Biochemist: The target is a capsular polysaccharide biosynthesis protein from Fibrobacteraceae: MSIPKIIHYCWLSGDPYPELVQFCMQSWKEKLPDYDFVLWDKSHFDIHSVPWVEQACFAKKWAFAADYIRLYTLYNYGGIYLDSDVEVLKPFDTLLDRKYFFGREHTPDSIENQESIEAATFGSEKGLSFIKSVMAFYEKRDFCDKNGFLNTTTLPTVMARCLRGNPLEVFPMDYFSPKNTRTLALETSKNTYSIHHFNGSWHSLAQQKHVALRTKLCKVFGERVGEILASFCAVFINFRYEGVFVTMKKILAKL

The starting nanobody, numbered sequentially: QVQLQESGGGLVQAGGSLRLSCAVSGSDLTIQIVDWYRQAPGKQRELVASLLGSRATHYADSVKGRFTITRDNAKNTVYLQMNSLKPEDTAVYYCHASVRDDFSLGKSDSYWGQGTQVTVSS

Here is the predicted structure of the unmutated complex.
């Protein structure tokens, strides 16, 4: 296998894990039991070794610091990178004989964004030249300029720019980016390996839990009784994940 | 409470071989990386080899093709096989482990062994 069974992930803030992160990491434990996991925090990565990373950490812009760190880990060691807000649906085993795997980002609102690469889930062999090309963007630039302005160019944008000069195979967006960032609609398929969640999309997890529970209850108790039981549980699931106000709004909309 | 114990150092003639061992004991914490470092007199400590999980290896350019890092999970021991040794490989060799929690706190901790002397005579 060209891609080792290693998951790299970052957590630089030192903060407690939010509920979404805990949920996503639980999916890693359940779906990737034979993978190794490597955490890159400030005690593991030397943040002073790269000006972009040091400046991003100083500004407490952890996601921008992690943009470089994920590239570093795949270039030097190979494996798979996961953002902490990624839910895994199935093992990546069928992708590991490739030299790399990338997928499109779910951003259909502009032509430029349609070429964006999902940076929350991707994998490569050690030493992939495309990864090195993307790293060069960060190694040649400051995150914070002399006037205090931050360079907020996103990693998907940088990767898309590098792709134009070095074309690679890129999977459709349903592989690693099935959630619409604007509508929160989830469009998974048989090809979906992972879901990139993000702030503001947490509420859709309750809907996913409801569908899964409904299916189980209907199998055990029959469709009529299963539907009734699932409806009671849906209200409880919504209160747990989305709170009373959102839950009441959904209930009232059905009247 | 993680403890690392190196062994297998000693004196060897140039061109010879040694195998260093790093026995890991203590808790059920998850070891994510085991590294070998070395420090020659008057020099800074340098990374020699890394083993990420059980699968990915990295080697310093000065030891590529001569040194091999491996793990025996049954013995919870990491080895550094050193072949074609040169006088410039003379150093104290340190085992280092990075240990993460099991997805609860988002932190890692660093543990070091006491070191083992390797001396390569010309």
């Amino acid at each position: 296998m060209s891609i080792p069974k290693i998951i790299h992930y970052c957590w630089l803030s030192g903060d407690p894990y939010p509920e979404l992160v805990q949920f996503c990491m639980q999916s890693w434990k359940e779906k990737l039991p034979d993978y190794d996991f490597v955490l890159w925090d400030k005690s593991h990565f030397d943040i002073h070794s790269v000006p972009w990373v040091e400046q991003a950490c100083f500004a407490k812009k952890w996601a921008f610091a992690a943009d470089y760190i994920r590239l570093y880990t795949l270039y030097n060691y190979g494996g798979i990178y996961l953002d902490s807000d990624v839910e895994v649906l199935k093992p990546f085993d069928t992708l590991l004989d490739r030299k790399y795997f990338f997928g499109r980002e779910h951003t259909p609102d502009s032509i430029e964004n349609q070429e964006s690469i999902e940076a929350a889930t991707f994998g490569s062999e050690k030493g992939l030249s495309f990864i090195k090309s993307v790293m060069a963007f960060y190694e040649k630039r400051d995150f914070c300029d002399k006037n205090g302005f931050l360079n907020t160019t996103t990693l998907p944008t940088v990767m898309a720019r590098c792709l134009r000069g070095n074309p690679l195979e890129v999977f459709p967006m349903d592989y690693f980016s099935p959630k619409n960032t604007r509508t929160l609609a989830l469009e998974t398929s048989k090809n979906t390996y992972s879901i990139h969640h993000f702030n503001g999309s947490w509420h859709s997890l309750a809907q996913q839990k409801h569908v899964a529970l409904r299916t189980k209850l209907c199998k055990v108790f029959g469709e009529r009784v299963g539907e009734i039981l699932a409806s009671f549980c849906a209200v409880f699931i919504n209160f747990r994940y989305e709170g009373v106000f959102v839950t009441m709004k959904k209930i009232l909309a059905k009247l | 409470q993680v403890q690392l114990q190196e062994s297998g150092g000693g004196l060897v003639q140039a061109g010879g071989s040694l195998r260093l061992s790093c026995a890991v004991s203590g808790s059920d914490l998850t070891i994510q990386i085991v590294d070998w470092y070395r420090q020659a007199p008057g020099k800074q400590r340098e990374l020699v080899a890394s083993l990420l999980g059980s699968r990915a290896t990295h080697y310093a350019d000065s030891v590529k093709g001569r040194f091999t890092i491996t793990r025996d999970n049954a013995k919870n021991t990491v080895y550094l096989q050193m072949n074609s040794l040169k006088p410039e490989d003379t150093a104290v060799y340190y085992c280092h482990a990075s240990v993460r929690d099991d997805f609860s706190l988002g932190k890692s901790d660093s543990y070091w062994g006491q070191g083992t002397q390797v001396t390569v005579s010309s």

Structural biologist: All structures and binding outcomes here are computed, not measured.

Biochemist: Does Leu105→Trp in CDR3 leave the target bound more firmly?

Structural biologist: No, less firmly, by prediction. Leucine only grazes the target, whereas tryptophan lies against its Met25, Trp28, Lys29 and Phe37. But the binder's Phe103 loses some packing and Asp102 its salt bridge, which may outweigh that.

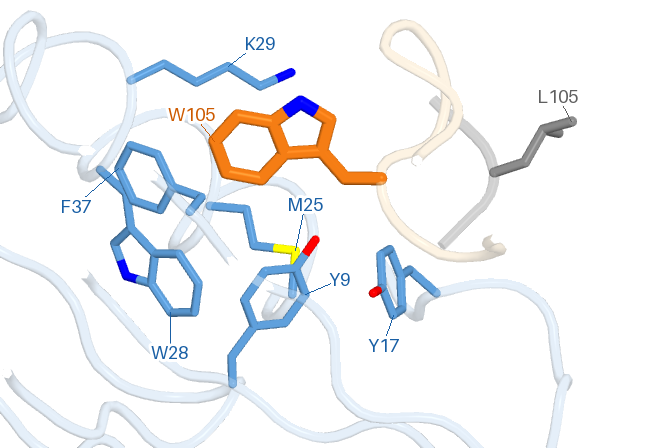
Leu105→Trp near target Met25, Trp28 and Phe37, with the old side chain gray, the new orange and target residues blue. Throughout, dashed lines are the polar contacts of just the one model drawn; the text follows the consensus of the predictions, so the two can differ.

Biochemist: Consider Leu52→Gly/Leu105→Gly/Gly106→Lys. Does it raise, lower or preserve binding?

Structural biologist: It sharply lowers predicted binding, leaving no reliable pose. Glycine removes the CDR2 leucine's hydrophobic contact with target Val38 and Tyr77, though the CDR3 substitutions could also matter.

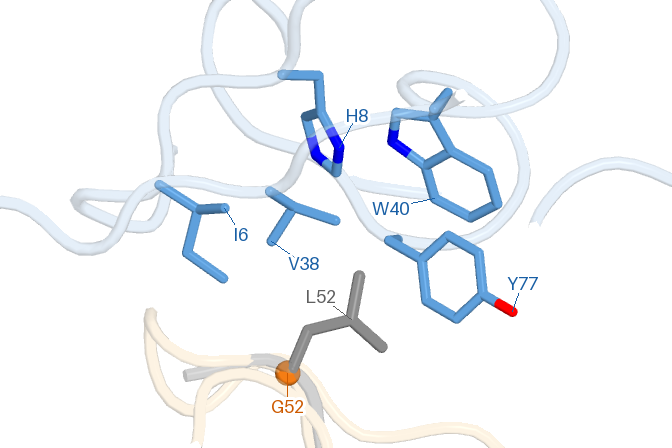
Leu52→Gly near target Val38 and Tyr77.

Biochemist: What would you expect from Ser108→Asn?

Structural biologist: Probably weaker binding. This CDR3 serine hydrogen-bonds to target Asp41 and Ser43. Asparagine keeps Asp41 but trades Ser43 for Leu39, perhaps displacing the binder's Gln32, which loses its hold there.

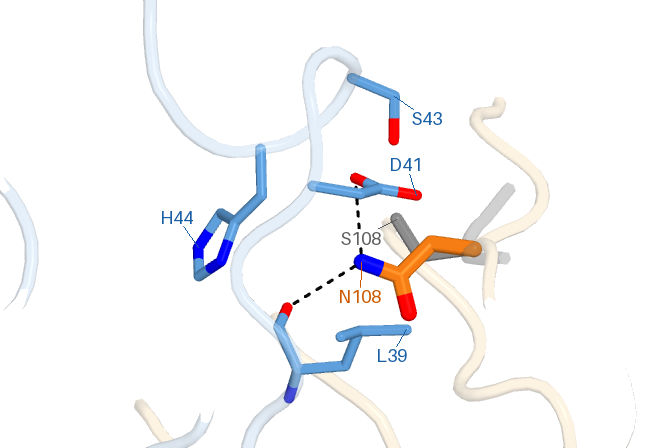
Ser108→Asn near target Leu39, Asp41 and Ser43.

Biochemist: Which binds more tightly, the His58→Asn variant or the template?

Structural biologist: Neither; they look equivalent in the model. Both side chains rest on target Tyr77 from CDR2, and asparagine's added hydrogen bond to Lys126 brings no clear benefit.

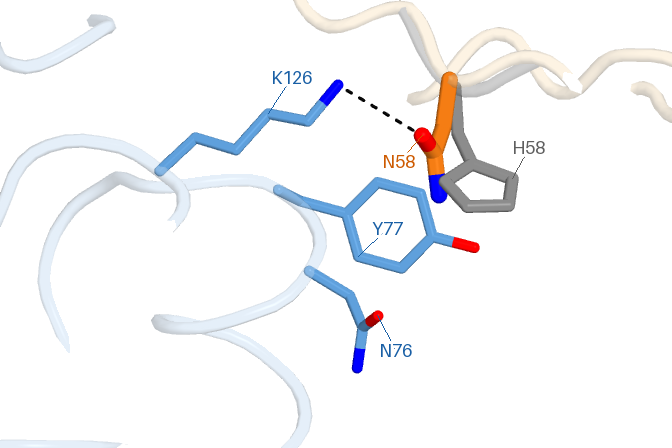
His58→Asn near target Tyr77 and Lys126.

Biochemist: Does Phe103→Asp/Ser104→Tyr/Gly106→Ser cost us anything?

Structural biologist: Yes, much predicted binding is lost. Phe103 sits among target Tyr9, Met25, Trp28 and Phe37, a nonpolar patch that plausibly disfavors a charge. Aspartate makes only a backbone hydrogen bond to Lys29. The binder's Tyr104 makes little contact, while Ser106 meets target Tyr17.

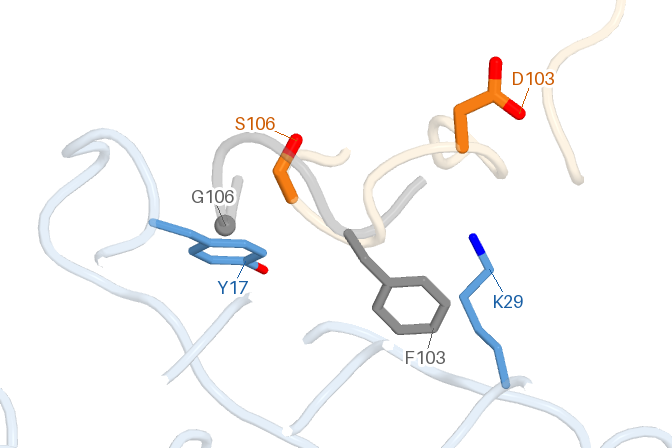
Phe103→Asp/Gly106→Ser near target Tyr17 and Lys29.

Biochemist: Is Arg55→Asn/Lys107→Phe/Ser108→Asn bad news for binding?

Structural biologist: Yes, binding is predicted to weaken. Arg55 in CDR2 forms a salt bridge with target Asp36, while the short, neutral asparagine holds nothing steadily. Phe107 hardly reaches the target, and Asn108 is already unfavorable alone, so the blame may be shared.

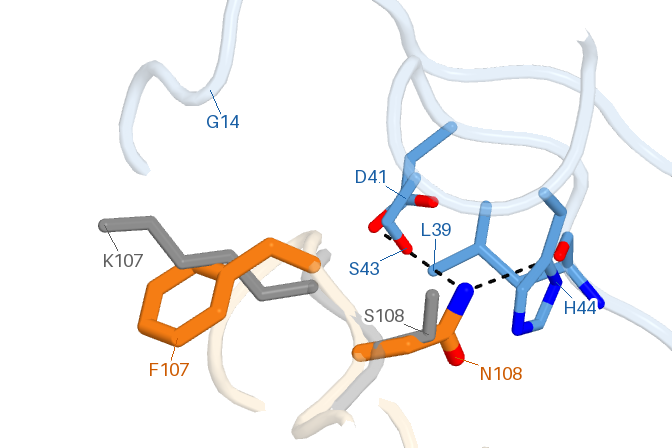
Lys107→Phe/Ser108→Asn near target Leu39, Asp41 and His44.

Biochemist: Is the target held more firmly with Ile33→Asp/Asp102→Trp/Ser108→Trp?

Structural biologist: No, far less firmly in the model, with no dependable pose. The replaced side chains supply packing on target His44, a salt bridge to Lys29 and hydrogen bonds to Asp41 and Ser43, respectively. Their losses can't be separated.

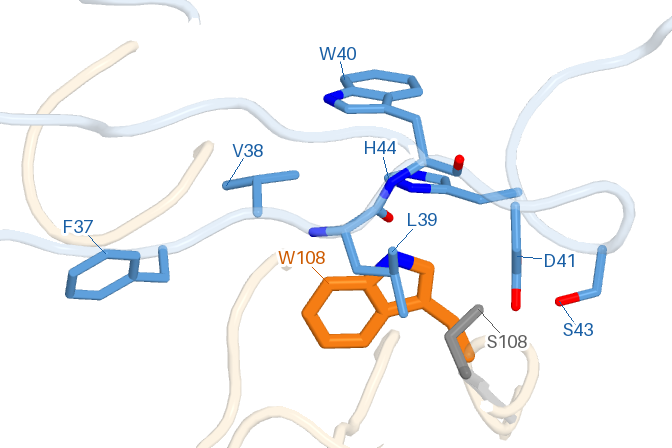
Ser108→Trp near target Asp41, Ser43 and His44.

Biochemist: Does Ser98→Asn raise, lower or preserve binding?

Structural biologist: It raises predicted binding and becomes the template. This CDR3 serine only brushes target His44; the longer asparagine settles against it, apparently outweighing a lost hydrogen bond from the binder's Ser108 to target Ser43.

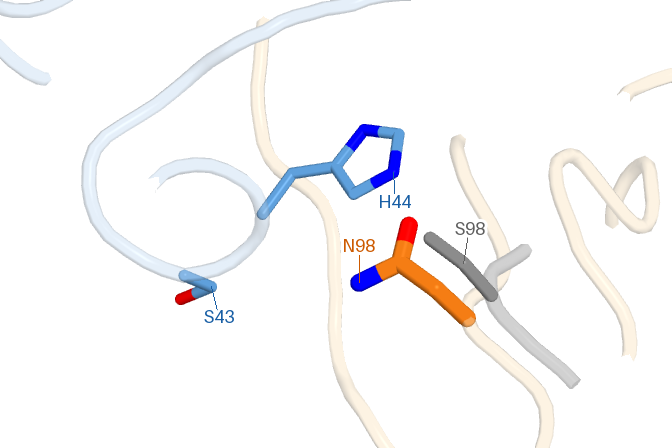
Ser98→Asn near target Ser43 and His44.

Biochemist: What should Ser54→Asp/Arg100→Phe/Ser110→Arg do?

Structural biologist: Probably weaken binding greatly; no credible pose emerges. Ser54 hydrogen-bonds to target Asp36, which could repel an aspartate. Phenylalanine also lacks the side-chain donors of Arg100, which bonds to the backbone of target Phe37.

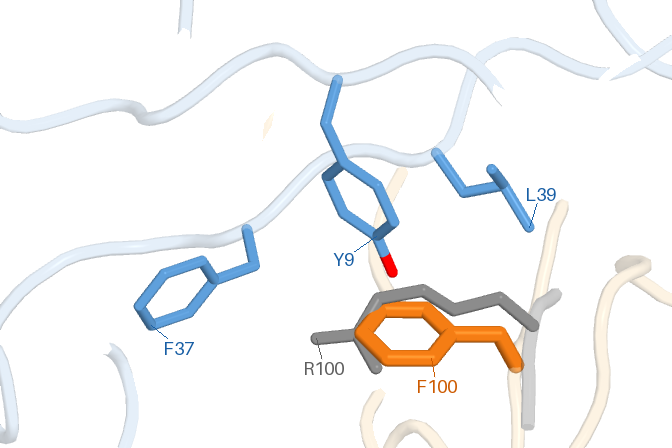
Arg100→Phe near target Phe37 and Leu39.

Biochemist: Compare Arg100→His/Asp102→Leu/Gly106→Asp with the template. Which binds more tightly?

Structural biologist: The template, by a wide predicted margin; the variant has no trustworthy pose. Asp102 and Gly106 barely engage the target in this template, so losing arginine's reach to target Phe37 and Leu39 is a plausible, unisolated cause.

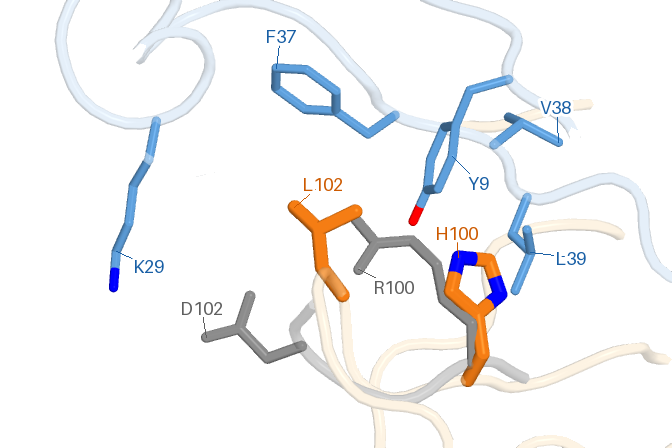
Arg100→His/Asp102→Leu near target Lys29, Phe37 and Leu39.

Biochemist: Is there a cost to Gln32→Leu?

Structural biologist: Yes, a large predicted one. This CDR1 glutamine lies against target Val38 and Leu39 and hydrogen-bonds to the latter's backbone. Leucine cannot make that bond and keeps no stable contact, while the binder's Arg100 loses target Phe37. The amide seems to anchor this region.

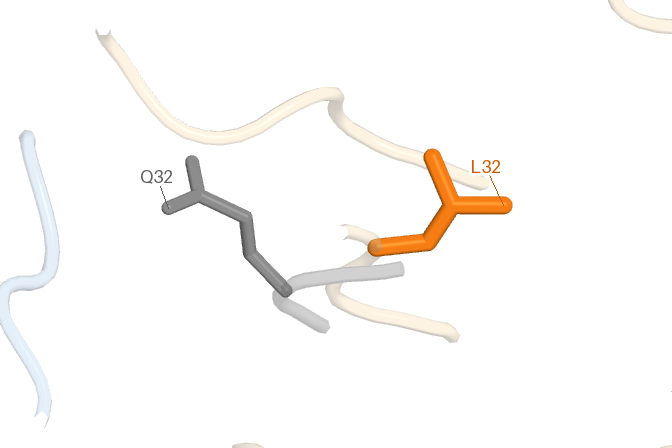
Gln32→Leu, with no target residue close enough to draw.

Biochemist: Is Arg100→Ser bad news?

Structural biologist: Yes, computed binding falls. Serine loses both the hydrogen bond to target Phe37 and the packing along Phe37 and Leu39. This CDR3 position appears to need arginine's length and polar tip.

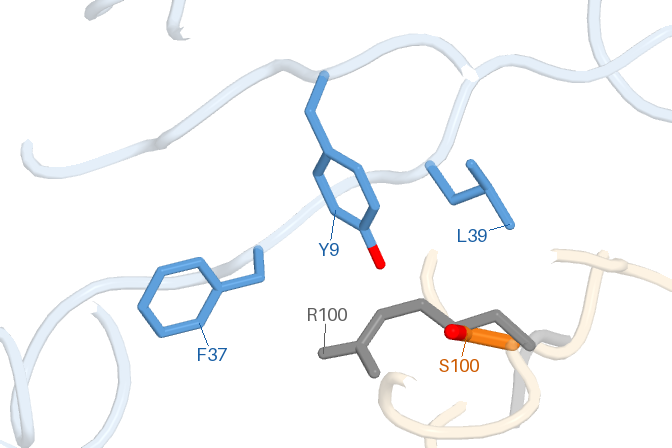
Arg100→Ser near target Phe37 and Leu39.

Biochemist: Does Leu52→Gly/Gly53→Ser/Arg55→Lys give a firmer hold?

Structural biologist: No, a far weaker one is predicted, without a convincing pose. Glycine forfeits packing on target Ile6, Val38, Trp40 and Tyr77. Lysine keeps the charge but may not reproduce arginine's bonds to both Asp36 and the Asp34 backbone. No substitution is isolated.

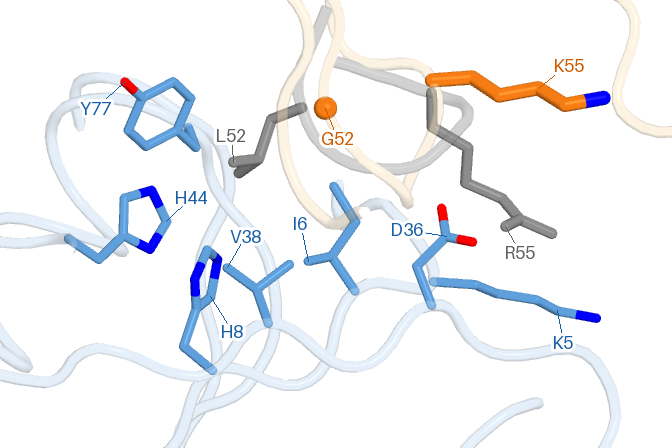
Leu52→Gly/Arg55→Lys near target Asp36, Val38 and Tyr77.

Biochemist: Consider Ser110→Asn. Which way does binding move?

Structural biologist: Up, by prediction, so it joins Asn98 in the template. This CDR3 serine scarcely touches target Ser43, whereas the longer amide hydrogen-bonds to its backbone, which probably explains the gain.

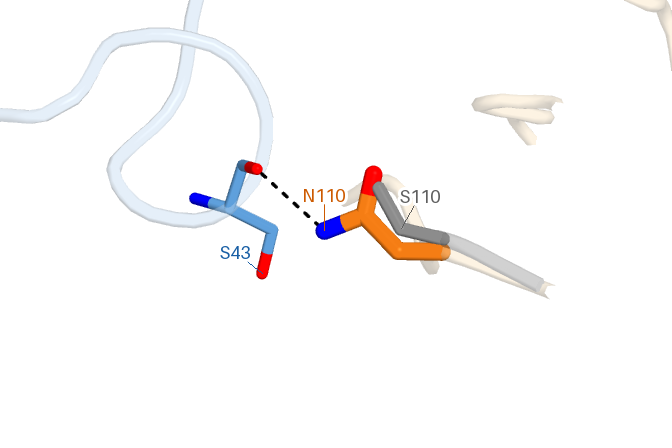
Ser110→Asn near target Ser43.

Biochemist: What do you expect of Ser54→Thr/His58→Asn/Leu105→Trp?

Structural biologist: Probably stronger binding, and all three carry forward. Threonine keeps serine's hydrogen bonds to target Asp36 and adds packing. Asn58 bonds to target Asn76 and Lys126, where histidine now has no stable contact. Trp105 takes over target Tyr9, Met25 and Lys29 from the binder's Phe103. Alone on the starting design, Trp105 is unfavorable and Asn58 neutral, so context may matter, and no single substitution earns the credit.

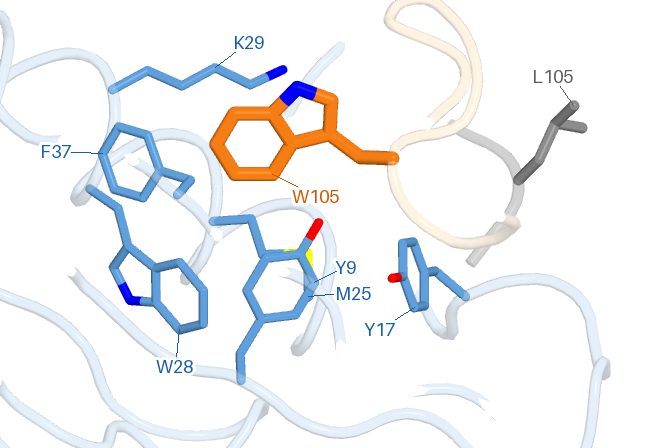
Leu105→Trp near target Tyr9, Met25, Lys29 and Phe37.

Biochemist: Which design is best overall?

Structural biologist: The one carrying Ser54→Thr/His58→Asn/Ser98→Asn/Leu105→Trp/Ser110→Asn, predicted to bind far better than the start: QVQLQESGGGLVQAGGSLRLSCAVSGSDLTIQIVDWYRQAPGKQRELVASLLGTRATNYADSVKGRFTITRDNAKNTVYLQMNSLKPEDTAVYYCHANVRDDFSWGKSDNYWGQGTQVTVSS

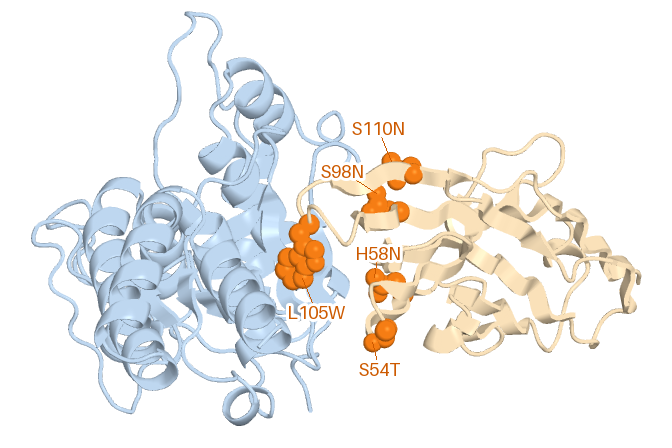
The final complex, with the target pale blue, the binder pale orange and substituted side chains as orange spheres.

Biochemist: What does this target want from a binder?

Structural biologist: The predictions favor polar side chains that reach the backbone of its Phe37–Leu39 strand, most clearly the binder's Gln32 and Arg100. Asparagines at binder positions 98 and 110 help beside target His44 and Ser43, while 108 does best as a small serine.

Evidence from combined substitutions is less certain. It favors hydrophobic Leu52 against target Val38 and Tyr77, a hydroxyl at 54 and arginine at 55 facing target Asp36, and an aromatic ring from 103 or 105 on the patch around target Met25.

Avoid leucine at binder position 32, shortening Arg100 and enlarging Ser108, and be wary of glycine at 52 or aspartate at 54 or 103. Extra contacts may not help when neighboring residues lose theirs.